# Fitting a minibinder to a PTS EIIA domain

How does a small helical protein grip a surface that mixes arginines, exposed hydrophobic side chains and glycine-rich loops? Arginines need water or polar partners, hydrophobic groups favor burial, and glycines offer little but backbone. This is the problem posed by our target, a PTS EIIA type-2 domain-containing protein from Sphingomonadales.

Target sequence: MLTNLTELTSESVFFDPKIESKDAALLFISECAAREYGLDSTIIADALIERERLGPTGFGGGTAIPHCRSDKITRPCGIFLSLAKAIDYDAVDDLPVDLIFCLISPADDGGAHLRALAEISRMFRNDNNLARLRGAANKDALYAMLNVAEEKDVA

Starting minibinder, 65 residues: RRRREIRRLRRAIREILRRAGSRREIENALYELWDYYMFGDFDIFEDRELFEAIVDILEAVADRV

Folding the sequences together gives this model.
């Protein structure tokens, strides 16, 4: 589904974490960013919340793309949540959200940020991708699905 | 309607390229256009061809700067 543009690890992909609200999702994501990418969780949480104040990042079709930039990374990093029960997210189509892809991009590379957002947007607009992600039985299946294109390596 | 939106996007891009003083300014303005289309309220959510056109155009411009 994704190329090598956005880094994911097996520990940044989550199958049905205990999350019941948008605020809880953003805090959970910021803690993961600290653990997996060495980022400051308070700075990331504040950045994600600040972006949400400009307008909700609910993308539609039950998906959301919360995002921010960081001075502490050199390439885009991702955190993925699949929720068994969708949460209220104020998405553009008013549907609750069950698939969340958070993108954190290098602050000094707006091109990389835009390209990573475009790639995630295309993934979430593909009904086959959403059906596969929603059909996953566990974290390992989610991680493998998200990284199929990464395993093929671009020449 | 689709053609009108693409013309508006191309006009906005030309203005960005004319007025911006740096690559960083261009990239930030392209992000603002992306954000406007993707999280706004437009029919783009329901129009896959318009969605693909907008994303392709913005990426192509970003790749050239």
């Amino acid at each position: 589904m994704l190329t090598n543009l956005t880094e994911l690890t097996s520990e940044s992909v989550f199958f049905d974490p205990k999350i019941e609200s948008k605020d809880a999702a953003l805090l959970f994501i910021s803690e993961c960013a600290a653990r997996e990418y060495g980022l400051d969780s308070t700075i990331i949480a504040d950045a994600l919340i600040e972006r949400e104040r400009l307008g909700p990042t609910g993308f539609g079709g039950g998906t959301a793309i919360p995002h921010c930039r960081s001075d502490k990374i050199t390439r885009p990093c991702g955190i993925f949540l699949s929720l068994a029960k969708a949460i209220d997210y104020d998405a553009v189509d008013d549907l609750p959200v069950d698939l969340i892809f958070c993108l954190i991009s290098p602050a000094d590379d707006g091109g990389a940020h835009l390209r990573a957002l475009a790639e995630i947007s295309r993934m979430f607009r593909n009904d086959n991708n959403l059906a596969r992600l929603r059909g996953a039985a566990n974290k390992d299946a989610l991680y493998a699905m998200l990284n199929v294109a990464e395993e093929k390596d671009v020449a | 309607r689709r053609r009108r939106e693409i013309r508006r996007l191309r006009r906005a891009i030309r203005e960005i390229l004319r007025r911006a003083g740096s690559r960083r300014e261009i990239e930030n303005a392209l992000y603002e256009l992306w954000d406007y289309y993707m999280f706004g309220d437009f029919d783009i959510f329901e129009d896959r061809e318009l969605f693909e056109a907008i994303v392709d155009i913005l990426e192509a411009v970003a790749d050239r700067v």

Every structure here is predicted, and every binding outcome is inferred from those predictions rather than measured.

The binder presents helix 2, helix 3 and the loop between them to the target. Each trial makes one or more substitutions in the running best, initially the starting design, and is compared with it.

## Helix 2 and its neighbors

Trial 1 changes binder Glu27 to Ile, Phe45 to Asp and Arg48 to Asp. Predicted affinity falls. Asp48 turns a like-charge encounter with target Arg125 into a salt bridge, but Asp45 gives up the ring's packing against target Gly60, Gly61 and Asp93, and Ile27 loses the hydrogen bonds to the target backbone at Gly110 and Gly111. These losses may outweigh the new charge pair.

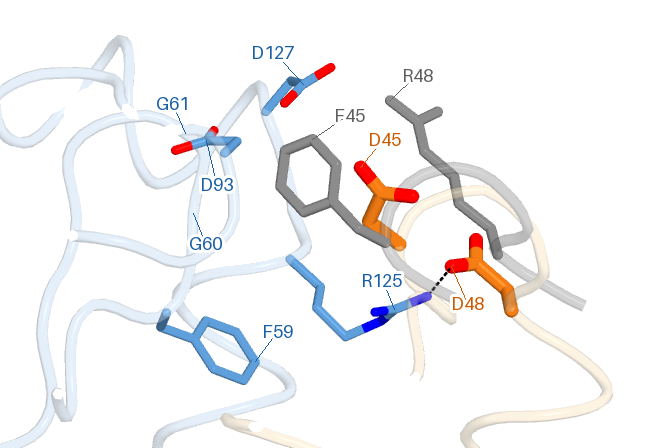
Phe45 to Asp and Arg48 to Asp, with old side chains gray, new ones orange, and target residues including Gly60, Gly61 and Arg125 blue. Throughout, dashed lines are the polar contacts of just the one model drawn; some don't hold up in repeat predictions, and the text doesn't count them.

Trial 2 combines Arg8 to Ser, Glu27 to Leu and Met38 to Ile, and is predicted to bind much more weakly. Binder position 8 has no lasting contact either way. Leu27 still lies against target Gly110 and Gly111 but cannot hydrogen bond to them, while Ile38 keeps touching target Phe59. The contacts single out no culprit.

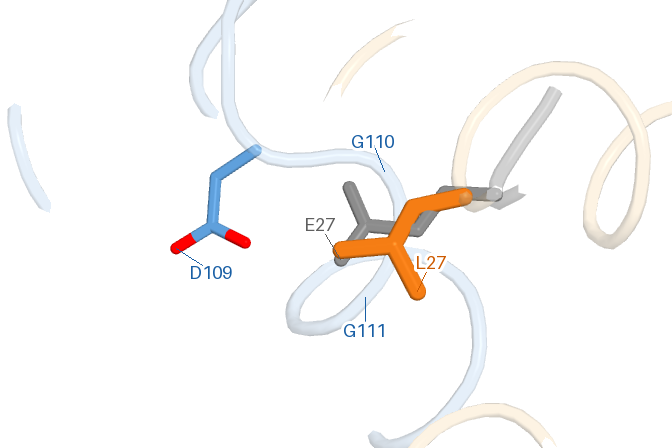
Glu27 to Leu beside target Asp109, Gly110 and Gly111.

Trial 3 changes only Glu27 to Arg, which is expected to hurt greatly. Reversing the charge looks attractive because the glutamate sits near target Asp109, yet the variant has no reliably predicted binding position. Target Gly110 and Gly111 begin a helix, and such helix ends generally disfavor positive charge, which may be the reason.

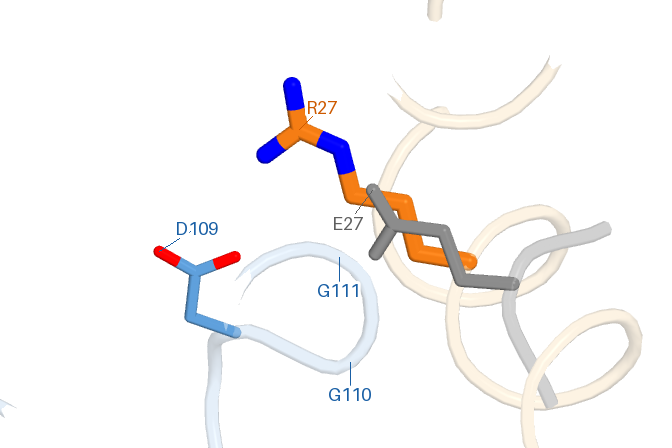
Glu27 to Arg near target Asp109, Gly110 and Gly111.

Trial 4 makes Met38 to Leu, Asp47 to Glu and Phe51 to Asp. The set is predicted to be strongly deleterious, and no dependable complex emerges. In the running best, Phe51 on helix 3 rests against target Phe59, Ser121, Arg122 and Arg125. A short, charged aspartate probably fills that space poorly, though its effect is not isolated.

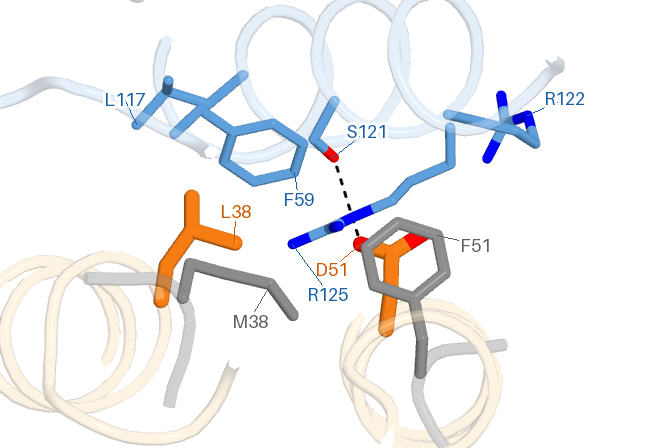
Phe51 to Asp and Met38 to Leu, with target Phe59, Ser121, Arg122 and Arg125.

Trial 5 changes Trp34 to Tyr, and predicted affinity rises sharply. The tyrosine preserves the packing against target Leu114 and Leu117 and adds hydrogen bonds to target Ser121 and the Leu117 backbone. A smaller ring with a polar tip seems to fit this stretch of helix better. Tyr34 is carried forward in the new running best.

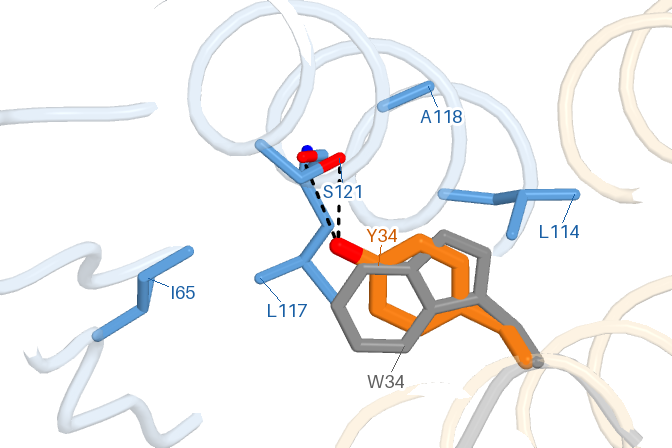
Trp34 to Tyr among target Leu114, Leu117, Ala118 and Ser121.

Trial 6 brings together Glu27 to Leu, Tyr31 to Ala and Met38 to Ile, and is predicted to be about neutral. Binder Tyr31 hydrogen bonds to target Arg51 and His67 and covers His113 and Leu117, whereas alanine touches only target Gly110. New contacts from binder Arg24 to target Asp108 and binder Asn28 to target Gly110 may compensate. The substitutions are not kept.

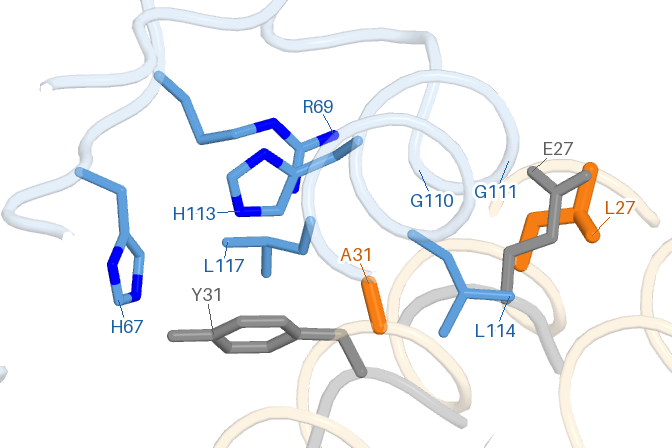
Tyr31 to Ala and Glu27 to Leu, with target His67, Gly110, Gly111 and His113.

## Across both helices and the connecting loop

In trial 7, Glu59 to Leu on helix 3 is expected to hurt. The leucine keeps contact with target Ala118 and reaches Leu114 and Arg115, but the salt bridge to target Arg122 disappears. In this setting, the extra packing apparently does not repay that loss.

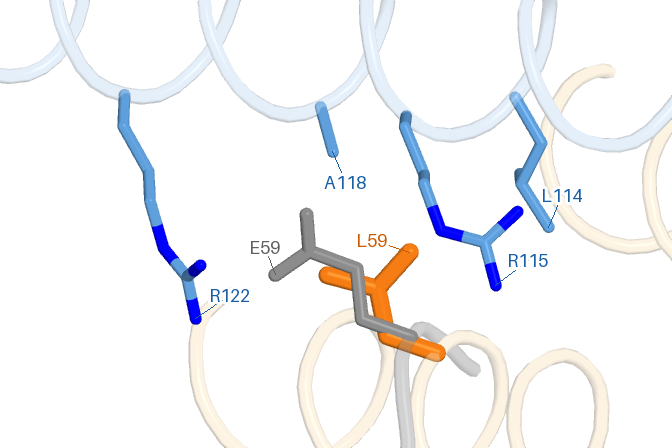
Glu59 to Leu facing target Leu114, Arg115, Ala118 and Arg122.

Trial 8 changes Phe39 to Arg, Asp41 to Glu and Glu59 to Tyr. Predicted affinity falls steeply, and the binder cannot be placed with confidence. The substitutions remove both the acid that pairs with target Arg122 and the ring that spans target Thr57, Gly58, Phe59, Ile65 and His67. Burying arginine in that ring's place is plausibly costly.

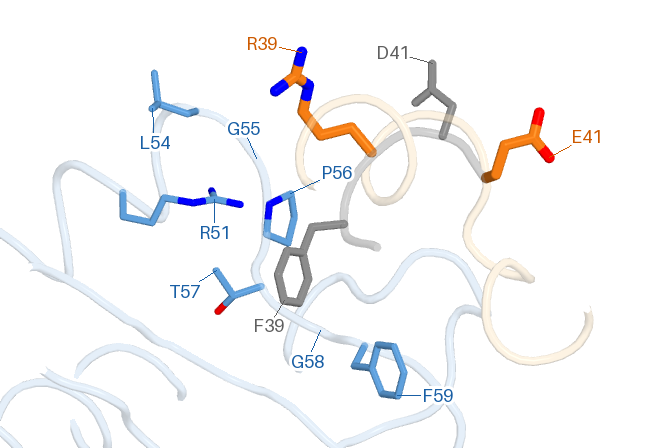
Phe39 to Arg and Asp41 to Glu, laid onto the earlier design's pose near target Arg51, Thr57, Gly58 and Phe59.

Trial 9, with Glu27 to Tyr, Tyr34 to Trp and Phe45 to Asp, is predicted to bind more weakly. Tyr27 gains a hydrogen bond to target Arg69, and Trp34 manages one to target Ser121, so that bond is not unique to tyrosine. Asp45 pairs with target Arg125 but sheds most of the ring's packing and sits near the like charge of target Asp93. Both that exchange and the reversal of trial 5 could contribute.

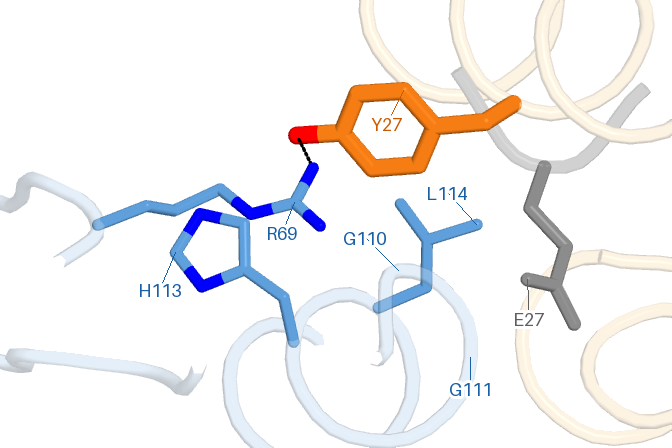
Glu27 to Tyr beside target Arg69, Gly110, His113 and Leu114.

Trial 10 makes Phe39 to Ile, Phe45 to Tyr and Asp47 to Trp, which together are expected to hurt badly. There is no trustworthy pose from which to read new contacts. Binder Asp47 only grazes target Arg125 in the running best, so the two extensively packed phenylalanines are the likelier sensitive sites.

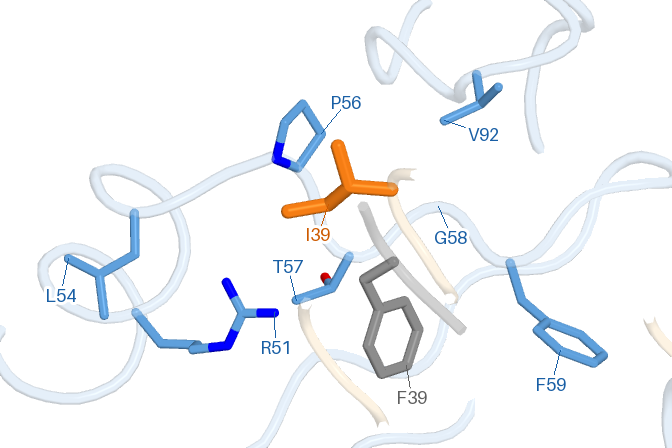
Phe39 to Ile, laid onto the earlier design's pose near target Thr57, Gly58 and Phe59.

Trial 11 tests Met38 to Ile alone, and it is predicted to be strongly deleterious. Either side chain touches target Phe59, but other contacts slip, including binder Glu27's hydrogen bond to target Gly111 and binder Phe39's packing against target Gly58. Beta-branched isoleucine may sit awkwardly in helix 2. Any such penalty depends on context, since the neutral trial 6 includes the same substitution.

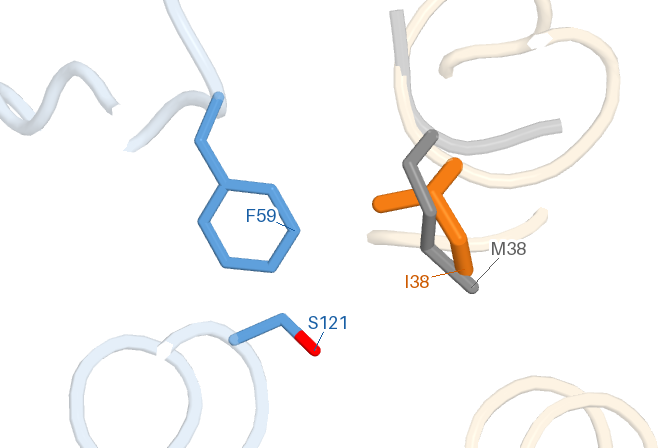
Met38 to Ile with target Phe59 and Ser121.

Trial 12 changes Phe51 to Met, and the variant is predicted to bind far more weakly. Methionine retains contact with target Arg125 but loses Phe59, Ser121 and Arg122. Hydrophobicity alone seems insufficient here: a broad, rigid ring can meet several surfaces that a thin, flexible chain misses.

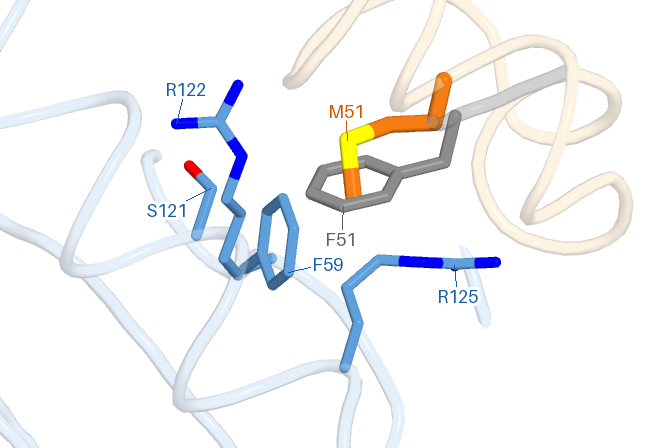
Phe51 to Met among target Phe59, Ser121, Arg122 and Arg125.

With Val55 to Gln in trial 13, predicted affinity again falls sharply. Valine on helix 3 sits against target Ala118, while glutamine hydrogen bonds to that residue's backbone and leans on target Arg122. Binder Tyr31 and Tyr34 each lose a hydrogen bond, suggesting that the longer polar side chain disturbs the surrounding fit.

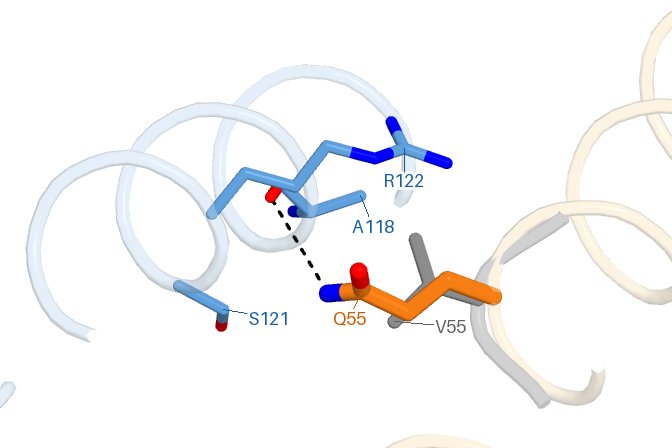
Val55 to Gln near target Ala118, Ser121 and Arg122.

Trial 14 combines Asp43 to Asn, Ile44 to Pro and Glu59 to Leu, and is predicted to be beneficial. In the binder loop, Asn43 removes a negative charge near target Asp93 and settles against target Val92. Pro44 keeps contact with target Phe59, gains a backbone hydrogen bond to target Arg125 and may stiffen the loop.

Leu59 makes the same trade as in trial 7, where it is expected to hurt on its own. The gain therefore probably comes from the loop substitutions or their interplay with it. All three join Tyr34 in the running best.

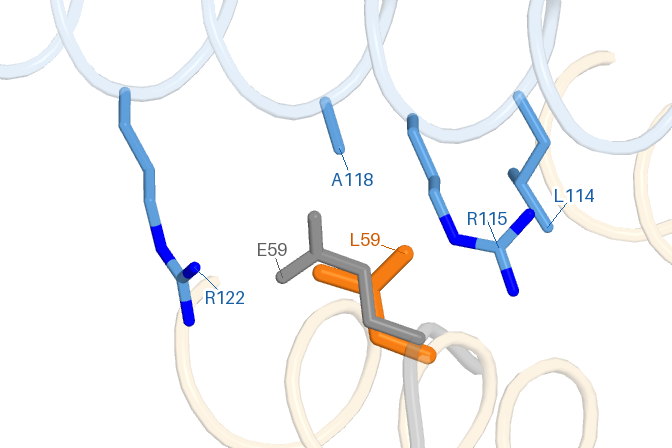
Glu59 to Leu alongside target Leu114, Arg115, Ala118 and Arg122.

## The target's loops and histidines

Trial 15 isolates Glu27 to Leu, and predicted affinity is essentially unchanged. Leucine removes the like charge near target Asp109 and touches Gly110 as well as Gly111. The glutamate makes no hydrogen bond to the target in this running best, so there may be little at stake. Glu27 stays.

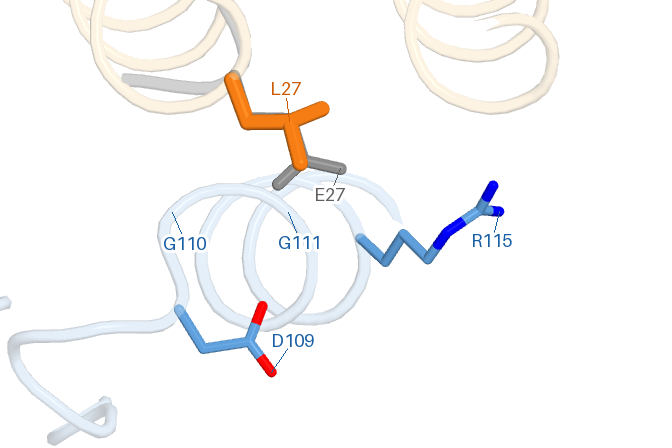
Glu27 to Leu with target Asp109, Gly110, Gly111 and Arg115.

Trial 16 changes Asn43 to His, which is predicted to be deleterious. Histidine keeps the packing against target Val92 and adds a hydrogen bond to its backbone, while binder Phe39 loses touch with target Leu117. These contacts do not clearly explain the decline.

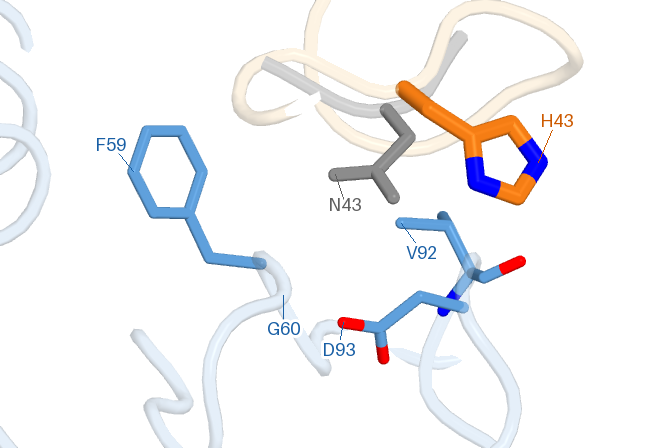
Asn43 to His beside target Phe59, Gly60, Val92 and Asp93.

Trial 17 makes Leu30 to Thr, Tyr31 to Glu and Glu52 to Ser. The variant is predicted to bind more weakly. Binder position 30 only brushes target Leu114 either way. Glu31 finds a salt bridge with target Arg69 but abandons His67 and Leu117, and Ser52 loses the salt bridge to target Arg122. One charge pair replaces another, and the lost ring packing may tip the balance.

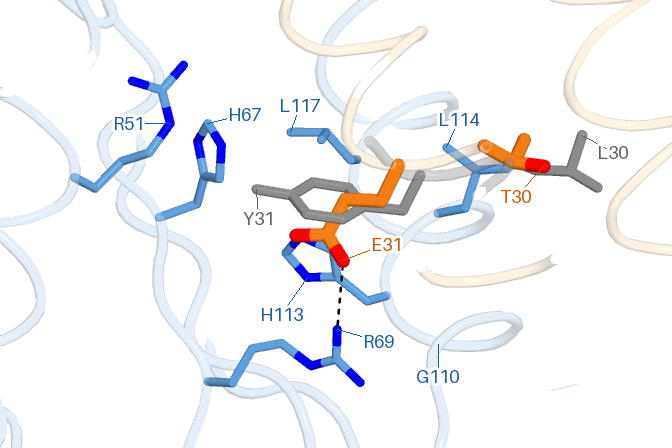
Tyr31 to Glu and Leu30 to Thr, with target His67, Arg69, His113, Leu114 and Leu117.

Trial 18 changes Asn28 to Thr, Phe39 to Leu and Phe45 to His, and predicted affinity falls a long way. Thr28 loses the hydrogen bond to target Arg69. The broad packing of the two phenylalanines shrinks to target Thr57 for Leu39 and target Gly60 for His45. A backbone hydrogen bond from His45 to target Arg125 appears to be scant compensation.

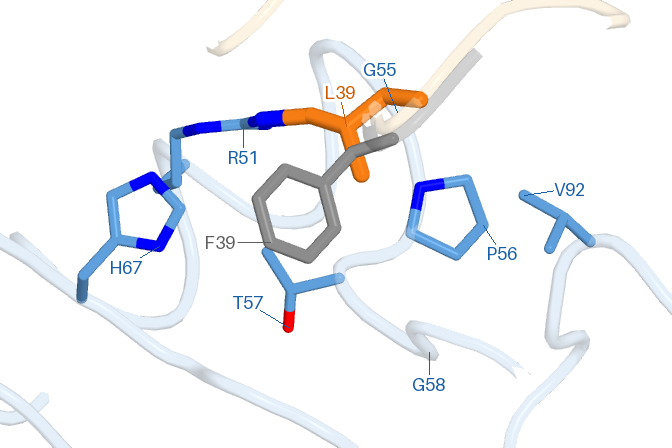
Phe39 to Leu near target Thr57, Gly58 and His67.

Trial 19 combines Tyr31 to Phe, Phe45 to Ser and Leu59 to Pro, and is expected to hurt severely. Phe31 keeps the ring packing but loses the hydrogen bond to target His67. Ser45 scarcely reaches target Arg125, and Pro59 retains only target Arg115. Proline may also distort helix 3, although the three effects cannot be separated.

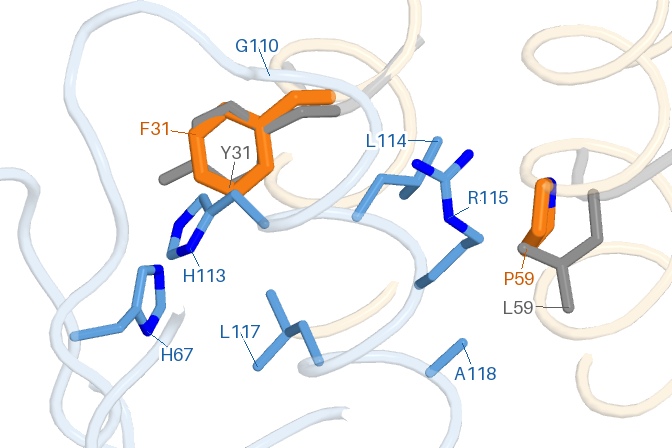
Tyr31 to Phe and Leu59 to Pro, with target His67, His113, Arg115 and Leu117.

## The whole interface

The overall best is the design from trial 14, carrying Trp34 to Tyr, Asp43 to Asn, Ile44 to Pro and Glu59 to Leu. It is predicted to bind far more tightly than the starting design, with a confidently modelled interface.

Final sequence: RRRREIRRLRRAIREILRRAGSRREIENALYELYDYYMFGDFNPFEDRELFEAIVDILLAVADRV

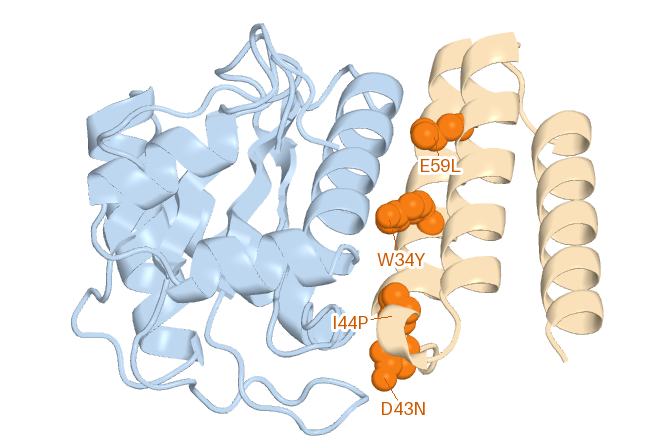
The final complex, with the target pale blue, the binder pale orange and side chains that differ from the start as orange spheres.

The predictions favor a binder built around aromatic rings. Binder Phe39, Phe45 and Phe51 surround target Phe59, with the first two also covering the neighboring glycines. Every variant replacing one of them is predicted to bind more weakly, though only Phe51 is tested alone. Against the target helix, the models prefer tyrosine to tryptophan at binder position 34, and compact, nonpolar valine to glutamine at 55. Binder Tyr31 covers the target histidines but is dispensable in one combination.

Around this core, the favored design meets arginines with acids: binder Asp35 pairs with target Arg51, binder Glu52 and Asp56 with target Arg122, and binder Asp63 with target Arg115. Near target Asp93, it carries neutral Asn43 followed by Pro44, favored as a set with Leu59.

The predictions argue against arginine at binder position 27, histidine at 43 and isoleucine on its own at 38. They also discourage trading well-fitted nonpolar packing for an extra hydrogen bond or salt bridge, an exchange that repeatedly accompanies lower predicted affinity on this surface.